A glutamate on one helix of the target, a DUF86 domain-containing protein, stands out from the prolines, leucines and isoleucines near it, and the starting nanobody meets it with both aromatic and charged side chains. All structures and binding effects described here are computed, not measured.

Target sequence: MKSRLGDKVRLLHIKEAIIEVLSYVDGVNFEAFEANSMIYNASIRQLEVIGEASNRLSEELRKQYPNIPWRQIVGLRNMLIHEYFGVDINIVWDVIRNELPPLLITINEMIDLLEEE

Starting nanobody: QVQLQESGGGLVQPGSSLRLSCAASLFMFDFRAMHWVRQAPGKGPEWVSIISGEGDKINYATSVKGRFSISRDNPSKTLYLQMNSLRPEDSAVYYCARSADWNDLLPSVDEVDYRGQGTQVTVSS

Backbone model:
């Protein structure tokens, strides 16, 4: 079962994956992102890591942050990948540019609070 | 790059029903609470309703509660407003709007970051 001790490790994995994706797109505009399959495939892989690590967080921790869309983050890969149409590059880009930065801020706050225990 | 497009407005008589739709694209629809906001000519915007990203938490302005019903279909990325028992004071341009934060369910026009072009609803005899 998911534990409070495992929560810190999973938060660190989420943080590292976010930082890694943000580094992939540093100085990259959408046209370059769309044109470079190595960048967007690596980005999608990290989004999967974020979802999987989020799935392993304890329910107690997730209840403390009810505004975070946890279920959607856990299912992120399935939301980005359509069985018939493949990956929607526009949505992947939006998540990286607009959703990951505020998530990183909140993840860092969660880690800091756990370290104070 | 967020796109929101409303449809379904029209001219109707008092007591009629209308269903508004909002097609969302180019953002993670499921992450965000969504609002309906309306604006009558010469008035400021008025918050109407909010629905959470999962659709499990809903709230309405007192003036429409019991008559309007908000819903969403996340697979089709569509937000709806079912408006029953329409009154002349419901006449306005209705806007679909995205919450500025994920699931911040505050019932305020100040909590939105994007809205569509709107669809006109006119209730007149």
């Amino acid at each position: 079962m998911k534990s409070r001790l495992g929560d810190k490790v999973r938060l660190l994995h989420i943080k590292e994956a976010i930082i890694e994706v943000l580094s992939y797109v540093d100085g990259v505009n959408f046209e370059a992102f769309e044109a470079n399959s190595m960048i967007y495939n690596a980005s999608i892989r990290q989004l999967e890591v974020i979802g999987e690590a989020s799935n392993r967080l304890s329910e107690e921790l997730r209840k403390q942050y009810p505004n975070i869309p946890w279920r959607q983050i856990v299912g992120l890969r399935n939301m980005l990948i359509h069985e018939y149409f493949g990956v929607d590059i526009n949505i992947v880009w939006d998540v990286i540019r607009n959703e990951l930065p505020p998530l990183l801020i909140t993840i860092n706050e969660m880690i800091d609070l756990l370290e104070e225990e | 790059q967020v796109q929101l497009q409303e449809s379904g407005g029209g001219l109707v008589q008092p007591g009629s029903s209308l269903r508004l739709s909002c097609a969302a694209s180019l953002f993670m629809f499921d992450f965000r609470a969504m609002h309906w906001v309306r604006q009558a000519p010469g008035k400021g915007p008025e918050w109407v309703s909010i629905i959470s990203g999962e659709g499990d938490k809903i709230n309405y302005a007192t003036s429409v509660k019991g008559r309007f019903s908000i819903s969403r279909d996340n697979p089709s990325k569509t937000l709806y407003l079912q408006m029953n028992s329409l009154r002349p004071e419901d006449s306005a341009v209705y806007y679909c709007a995205r919450s500025a934060d994920w699931n911040d369910l505050l019932p305020s026009v100040d909590e939105v970051d994007y809205r569509g072009q709107g669809t006109q609803v006119t209730v007149s005899s």

Residues are numbered sequentially along each chain, without an antibody numbering scheme, which makes that glutamate Glu99. The binder reaches it with Phe31 and Arg32 of CDR1 and Trp102 of CDR3, while Glu54 of CDR2 pairs with the target's Arg71. Each step makes one substitution in the working design, meaning the best variant so far, and is judged against it.

The first step is G53E in CDR2, where the binder's glycine only grazes the target's Gln72. Predicted affinity falls sharply, and the starting sequence remains the working design. The variant has no reliable placement on the target, so its contacts cannot be read. One possibility is that a second acidic group, next to the binder's Glu54, is hard to accommodate here.

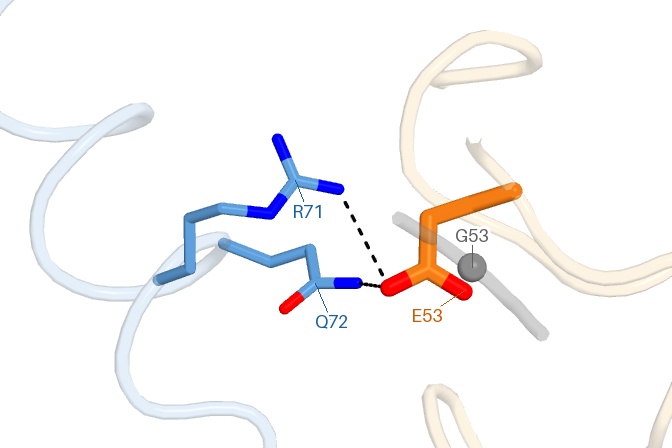
G53E is shown near target Arg71 and Gln72, with the old residue in gray, the new side chain in orange and target residues in blue. Only one of the repeated predictions is pictured each time, with dashes for its possible hydrogen bonds; a bond that most other predictions lack is treated as absent in the text.

F31M replaces a CDR1 ring that lies against the target's Pro69, Gln72, Ile73, Leu76 and Glu99. The modelled interaction gets much weaker, so Phe31 stays. No dependable bound arrangement emerges. Methionine is also hydrophobic, but its narrow, flexible chain probably cannot cover the surface that a flat ring does.

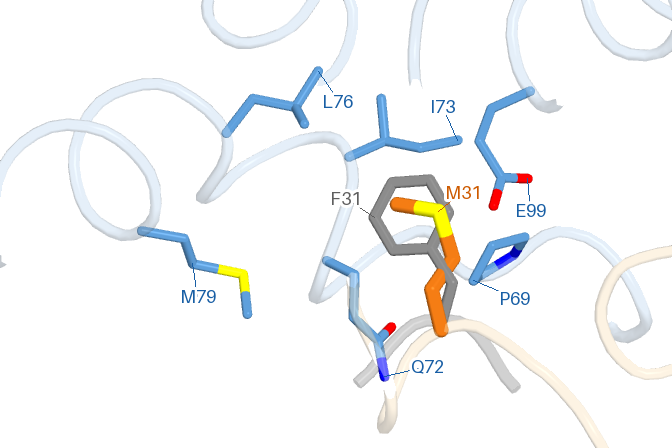
F31M is shown among target Pro69, Gln72, Ile73, Leu76, Met79 and Glu99.

Next door, R32S puts serine in place of the binder's arginine, which forms a salt bridge with the target's Glu99. The result is a large fall in predicted affinity, and arginine is retained. The variant's position on the target is uncertain. Serine is short and neutral, so loss of the charge pair is the likely cause.

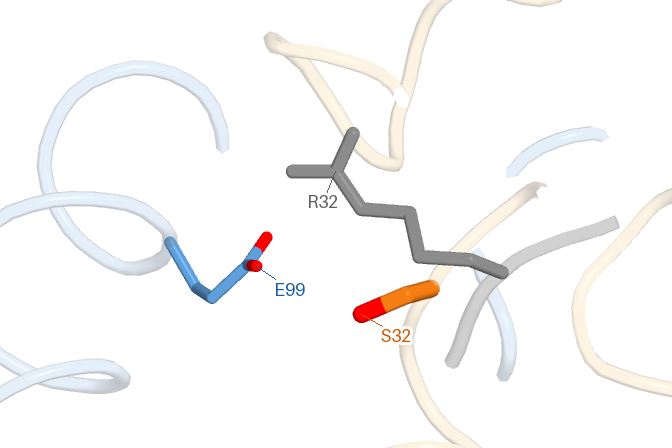
R32S is shown with target Glu99.

In CDR3, N103S shortens an asparagine that rests against Asn67 in a target loop. This makes the modelled interaction far weaker and is not carried forward. There is no trustworthy complex to inspect, though serine may be too small to reproduce the way asparagine fits against that loop.

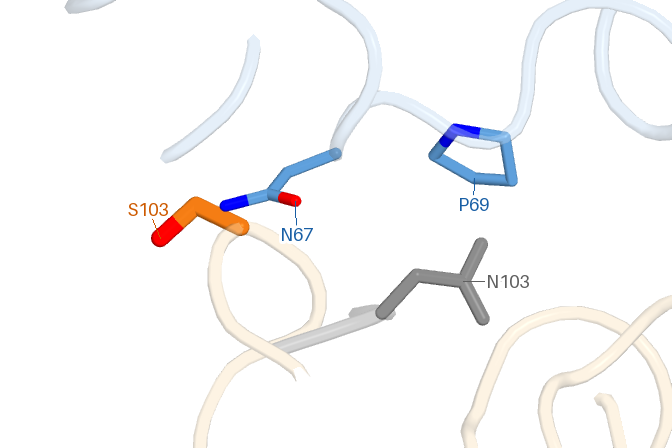
N103S, laid onto the earlier design's pose, is shown beside target Asn67 and Pro69.

F27R exchanges a CDR1 phenylalanine that makes only glancing contact with the target's Ile91 and Asp94. Predicted affinity drops steeply, leaving the working design unchanged. The variant cannot be placed with confidence, and such light original contacts do not explain so large a loss. The ring may help organize CDR1 itself in a way that a charged side chain cannot.

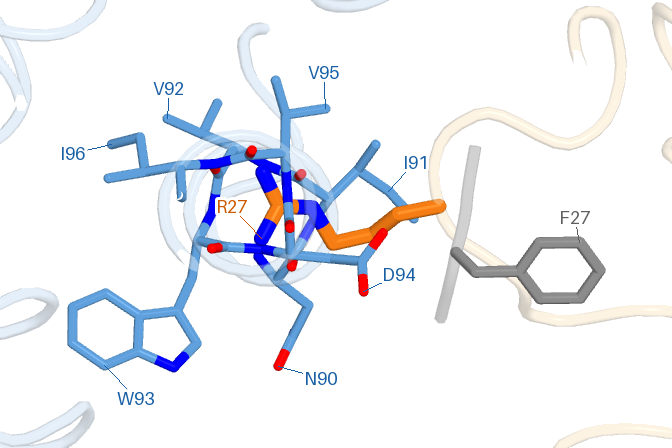
F27R, overlaid on the earlier design's pose, is shown by the target stretch from Asn90 to Ile96.

D101G removes the side chain of a CDR3 aspartate that has no consistent contact with the target. Predicted affinity rises, and Gly101 enters the working design. The glycine makes no lasting contact either, but the binder's Arg98 gains a salt bridge to the target's Asp94, and the binder's Asp104 gains a hydrogen bond to the target's Asn67. The benefit seems indirect: more backbone freedom, or one less negative charge, may help CDR3 settle against the site.

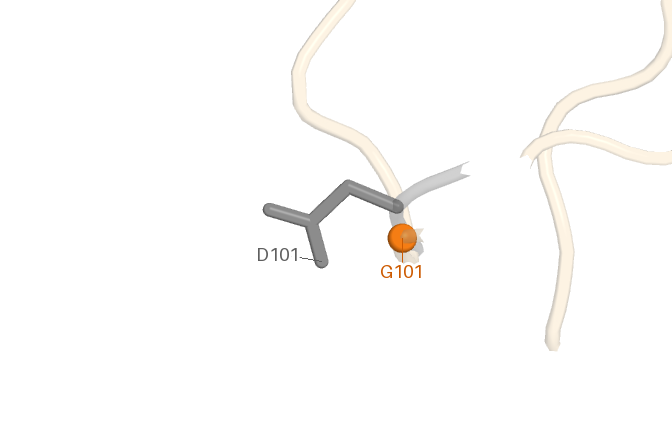
D101G is shown with no target residue close enough to be drawn.

G53I returns to the CDR2 glycine that brushes the target's Gln72. The modelled interaction gets much stronger, and Ile53 is carried forward alongside Gly101. Isoleucine sits against the target's Pro69 and Gln72, plausibly filling space that glycine leaves empty. A proline ring offers a nonpolar surface, which would suit isoleucine better than the glutamate tried earlier. The gain comes even though the binder's Asp30 loses its backbone hydrogen bond to the target's Gln72 and the recently formed Arg98 salt bridge disappears.

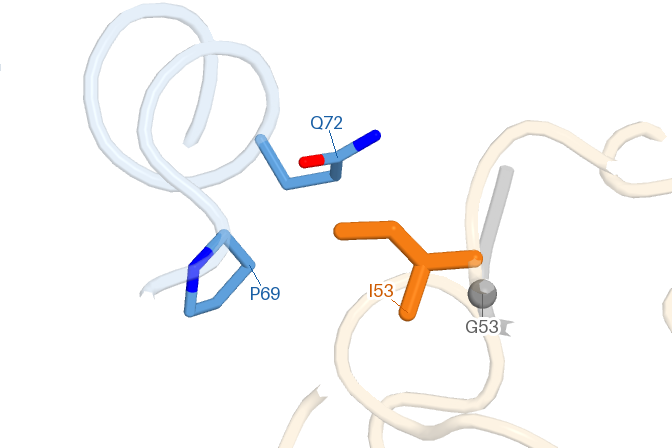
G53I is shown with target Pro69 and Gln72.

D30I changes a CDR1 aspartate that leans on the target's Met79. Predicted affinity is essentially unchanged, and the working design keeps Asp30. Isoleucine touches the target's Gln72 as well as Met79, without evident benefit. That such different side chains fare alike suggests this position contributes little through its particular chemistry.

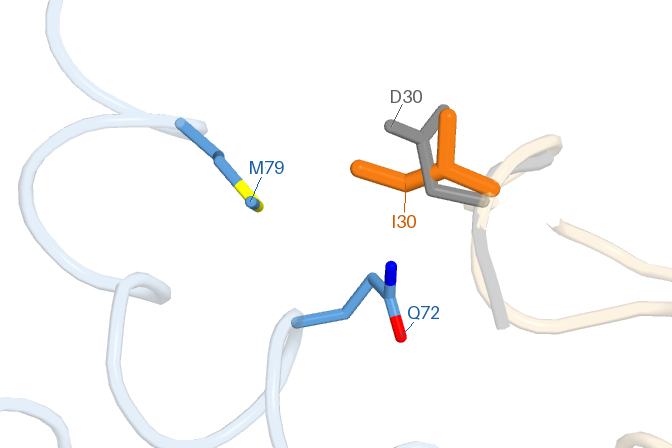
D30I is shown next to target Gln72 and Met79.

W102Y alters the CDR3 tryptophan that nestles among the target's Ile68, Pro69, Pro102 and Leu103 and donates a hydrogen bond to Glu99. A much weaker modelled interaction follows, so tryptophan stays. The tyrosine variant finds no convincing position on the target. Although tyrosine is aromatic and can donate a hydrogen bond, its ring is smaller and its donor lies elsewhere, so it probably cannot fill both roles at once.

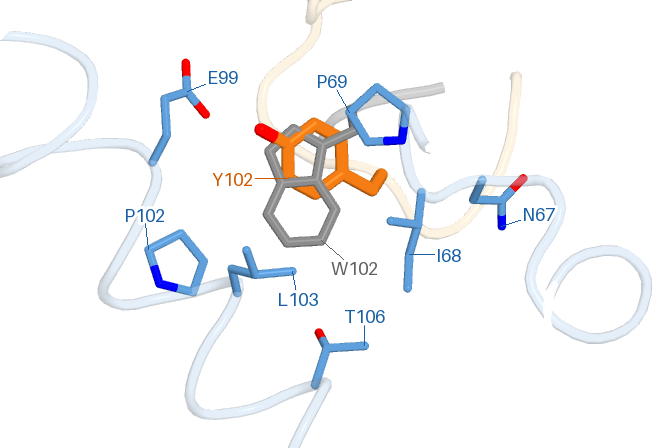
W102Y, laid onto the earlier design's pose, is shown with target residues including Ile68, Pro69, Glu99, Pro102 and Leu103.

I53L moves the branch point of the binder side chain that now meets the target's Pro69 and Gln72. The modelled interaction holds at about the same strength, and Ile53 remains. Leucine keeps the contact with Pro69 but not with Gln72, which suggests that nonpolar cover for the proline matters more than the exact shape providing it.

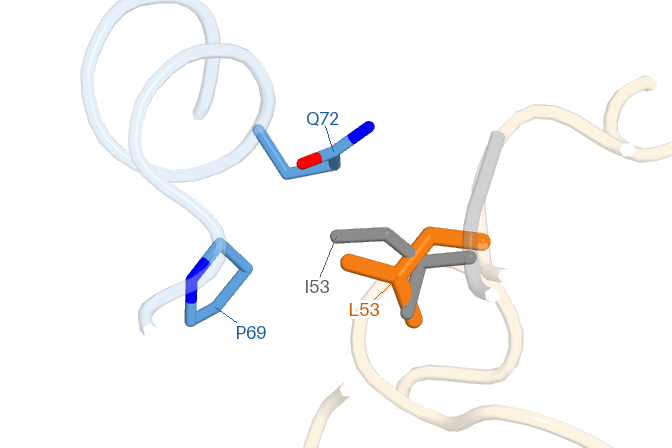
I53L is shown beside target Pro69 and Gln72.

M28L replaces a CDR1 methionine that lies against the target's Met79, Ile91 and Val95 and makes a backbone hydrogen bond to Asp94. Predicted affinity falls, and the substitution is set aside. Leucine touches the same hydrophobic residues, and the binder's Phe31 picks up contact with the target's Met79, but the hydrogen bond is gone. A branched side chain may fit this patch less easily than flexible methionine, shifting the backbone a little.

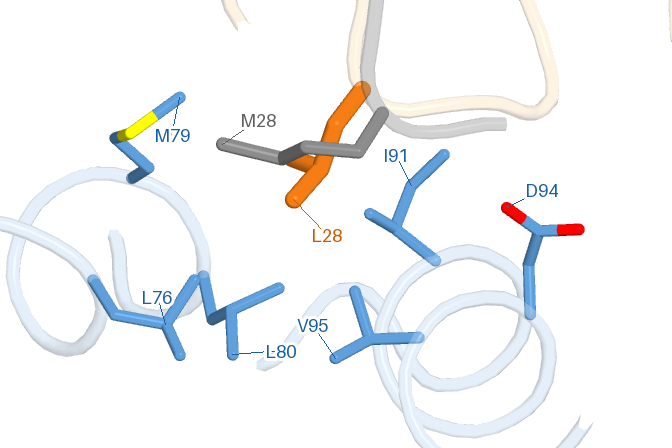
M28L is shown among target Leu76, Met79, Leu80, Ile91, Asp94 and Val95.

L106T puts a smaller, more polar residue in place of a CDR3 leucine that has no persistent partner on the target. The modelled interaction gets stronger, and Thr106 joins the working design. Threonine has no such partner either, and the binder's Asp104 loses both its hydrogen bond and its packing with the target's Asn67. The contacts do not explain the gain, although an effect on the shape of CDR3 is possible.

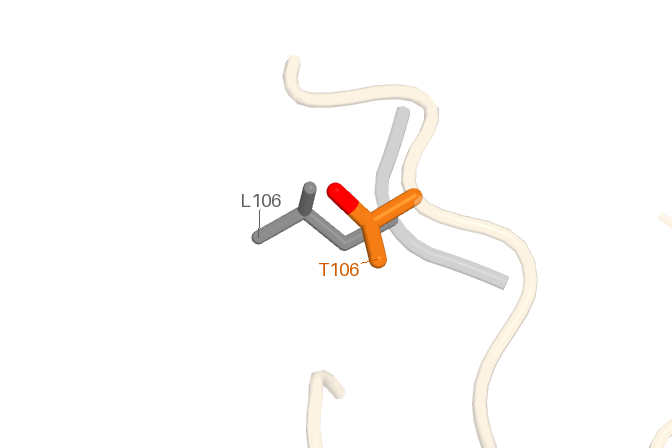
L106T is shown in close-up, with no target residue near enough to appear.

F31M is now tried in a design carrying Ile53, Gly101 and Thr106, where the binder's ring still touches the target's Pro69, Gln72, Ile73, Leu76 and Glu99. Predicted affinity falls, though less steeply than in the starting background, and Phe31 is kept. This time the contacts can be read: methionine reaches only Pro69 and Gln72. That supports the idea that the ring's breadth is needed to span this part of the site.

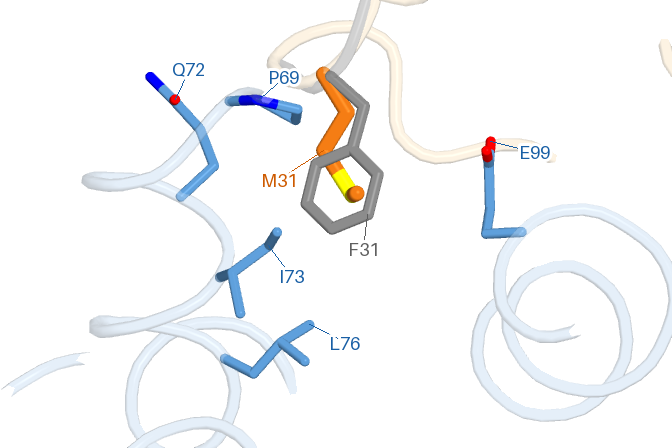
F31M is shown with target Pro69, Gln72, Ile73, Leu76 and Glu99.

N103A trims the binder's asparagine, which at this stage both rests on the target's Asn67 and shares a backbone-to-backbone hydrogen bond with it. The modelled interaction weakens greatly, so Asn103 stays. Alanine still touches Asn67, but the hydrogen bond is lost. Elsewhere, the binder's Met28 regains its backbone bond to the target's Asp94 and loses a contact with Leu76. Since serine also fares badly here, the asparagine side chain may hold the binder's backbone in register with the target loop.

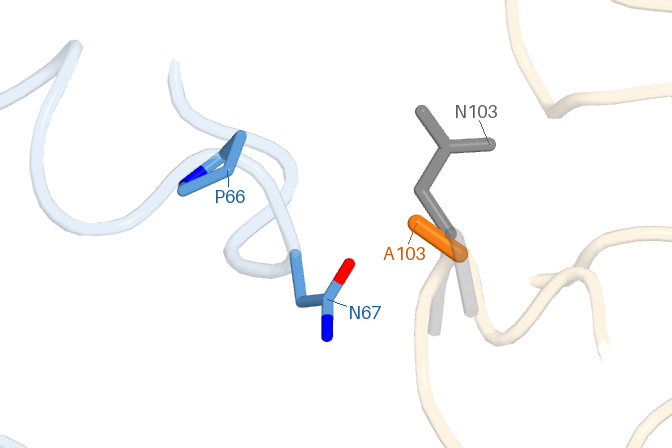
N103A is shown next to target Pro66 and Asn67.

W102F puts a plain phenyl ring in place of the binder's indole, which contacts the target's Ile68, Pro69, Pro102 and Leu103 and hydrogen-bonds to Glu99. Predicted affinity falls by a wide margin, and Trp102 is retained. Phenylalanine keeps Ile68, Pro69 and Pro102, but it no longer reaches Leu103 and has no donor for Glu99. Taken with the tyrosine result, this suggests that the site favors both the size of the indole and the placement of its NH group.

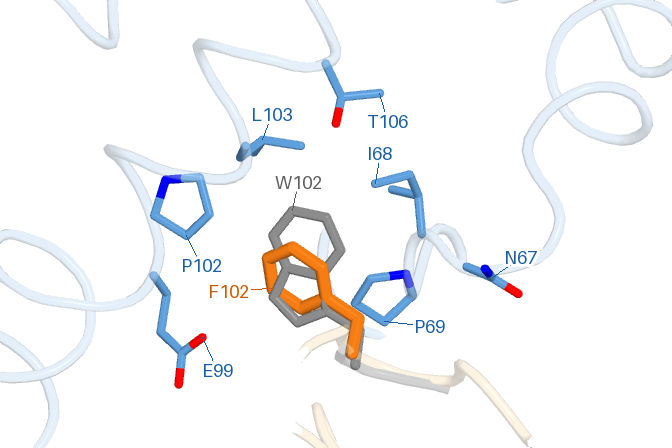
W102F is shown among target Asn67, Ile68, Pro69, Glu99, Pro102, Leu103 and Thr106.

The best-ranked design of the series carries G53I, D101G and L106T. Its predicted affinity is far higher than that of the starting nanobody, and its interface is modelled with confidence.

Final sequence: QVQLQESGGGLVQPGSSLRLSCAASLFMFDFRAMHWVRQAPGKGPEWVSIISIEGDKINYATSVKGRFSISRDNPSKTLYLQMNSLRPEDSAVYYCARSAGWNDLTPSVDEVDYRGQGTQVTVSS

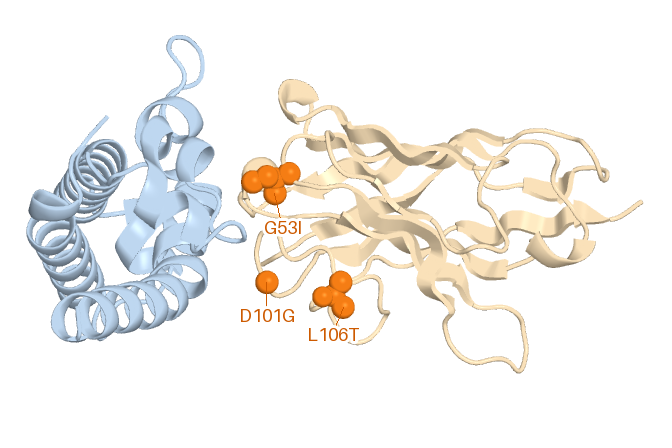
The whole final complex is shown with the target in pale blue, the binder in pale orange and the side chains that differ from the start as orange spheres.

Against this target, the predictions favor a binder that covers the nonpolar surface around the target's Pro69 while giving Glu99 polar partners. On the binder, that means tryptophan at 102 for packing and a hydrogen bond, a broad phenylalanine ring at 31, and arginine at 32 for the salt bridge. They also favor asparagine at 103 against the target's Asn67, an aliphatic residue such as isoleucine or leucine at 53, and methionine over leucine at 28, facing the target's Leu76, Met79, Ile91 and Val95. The binder's Leu26 touches the target's Asn90, and its Glu54 engages the target's Arg71 and Gln72, but neither position is varied, so their importance is untested.

Away from direct contact, the modelled interaction is stronger with glycine at binder position 101 and threonine at 106, while position 30 accepts aspartate or isoleucine. The changes to avoid, by these predictions, are smaller aromatics at 102, methionine at 31, short side chains at 32 or 103, glutamate at 53, and arginine in place of Phe27, however lightly that ring appears to touch the target.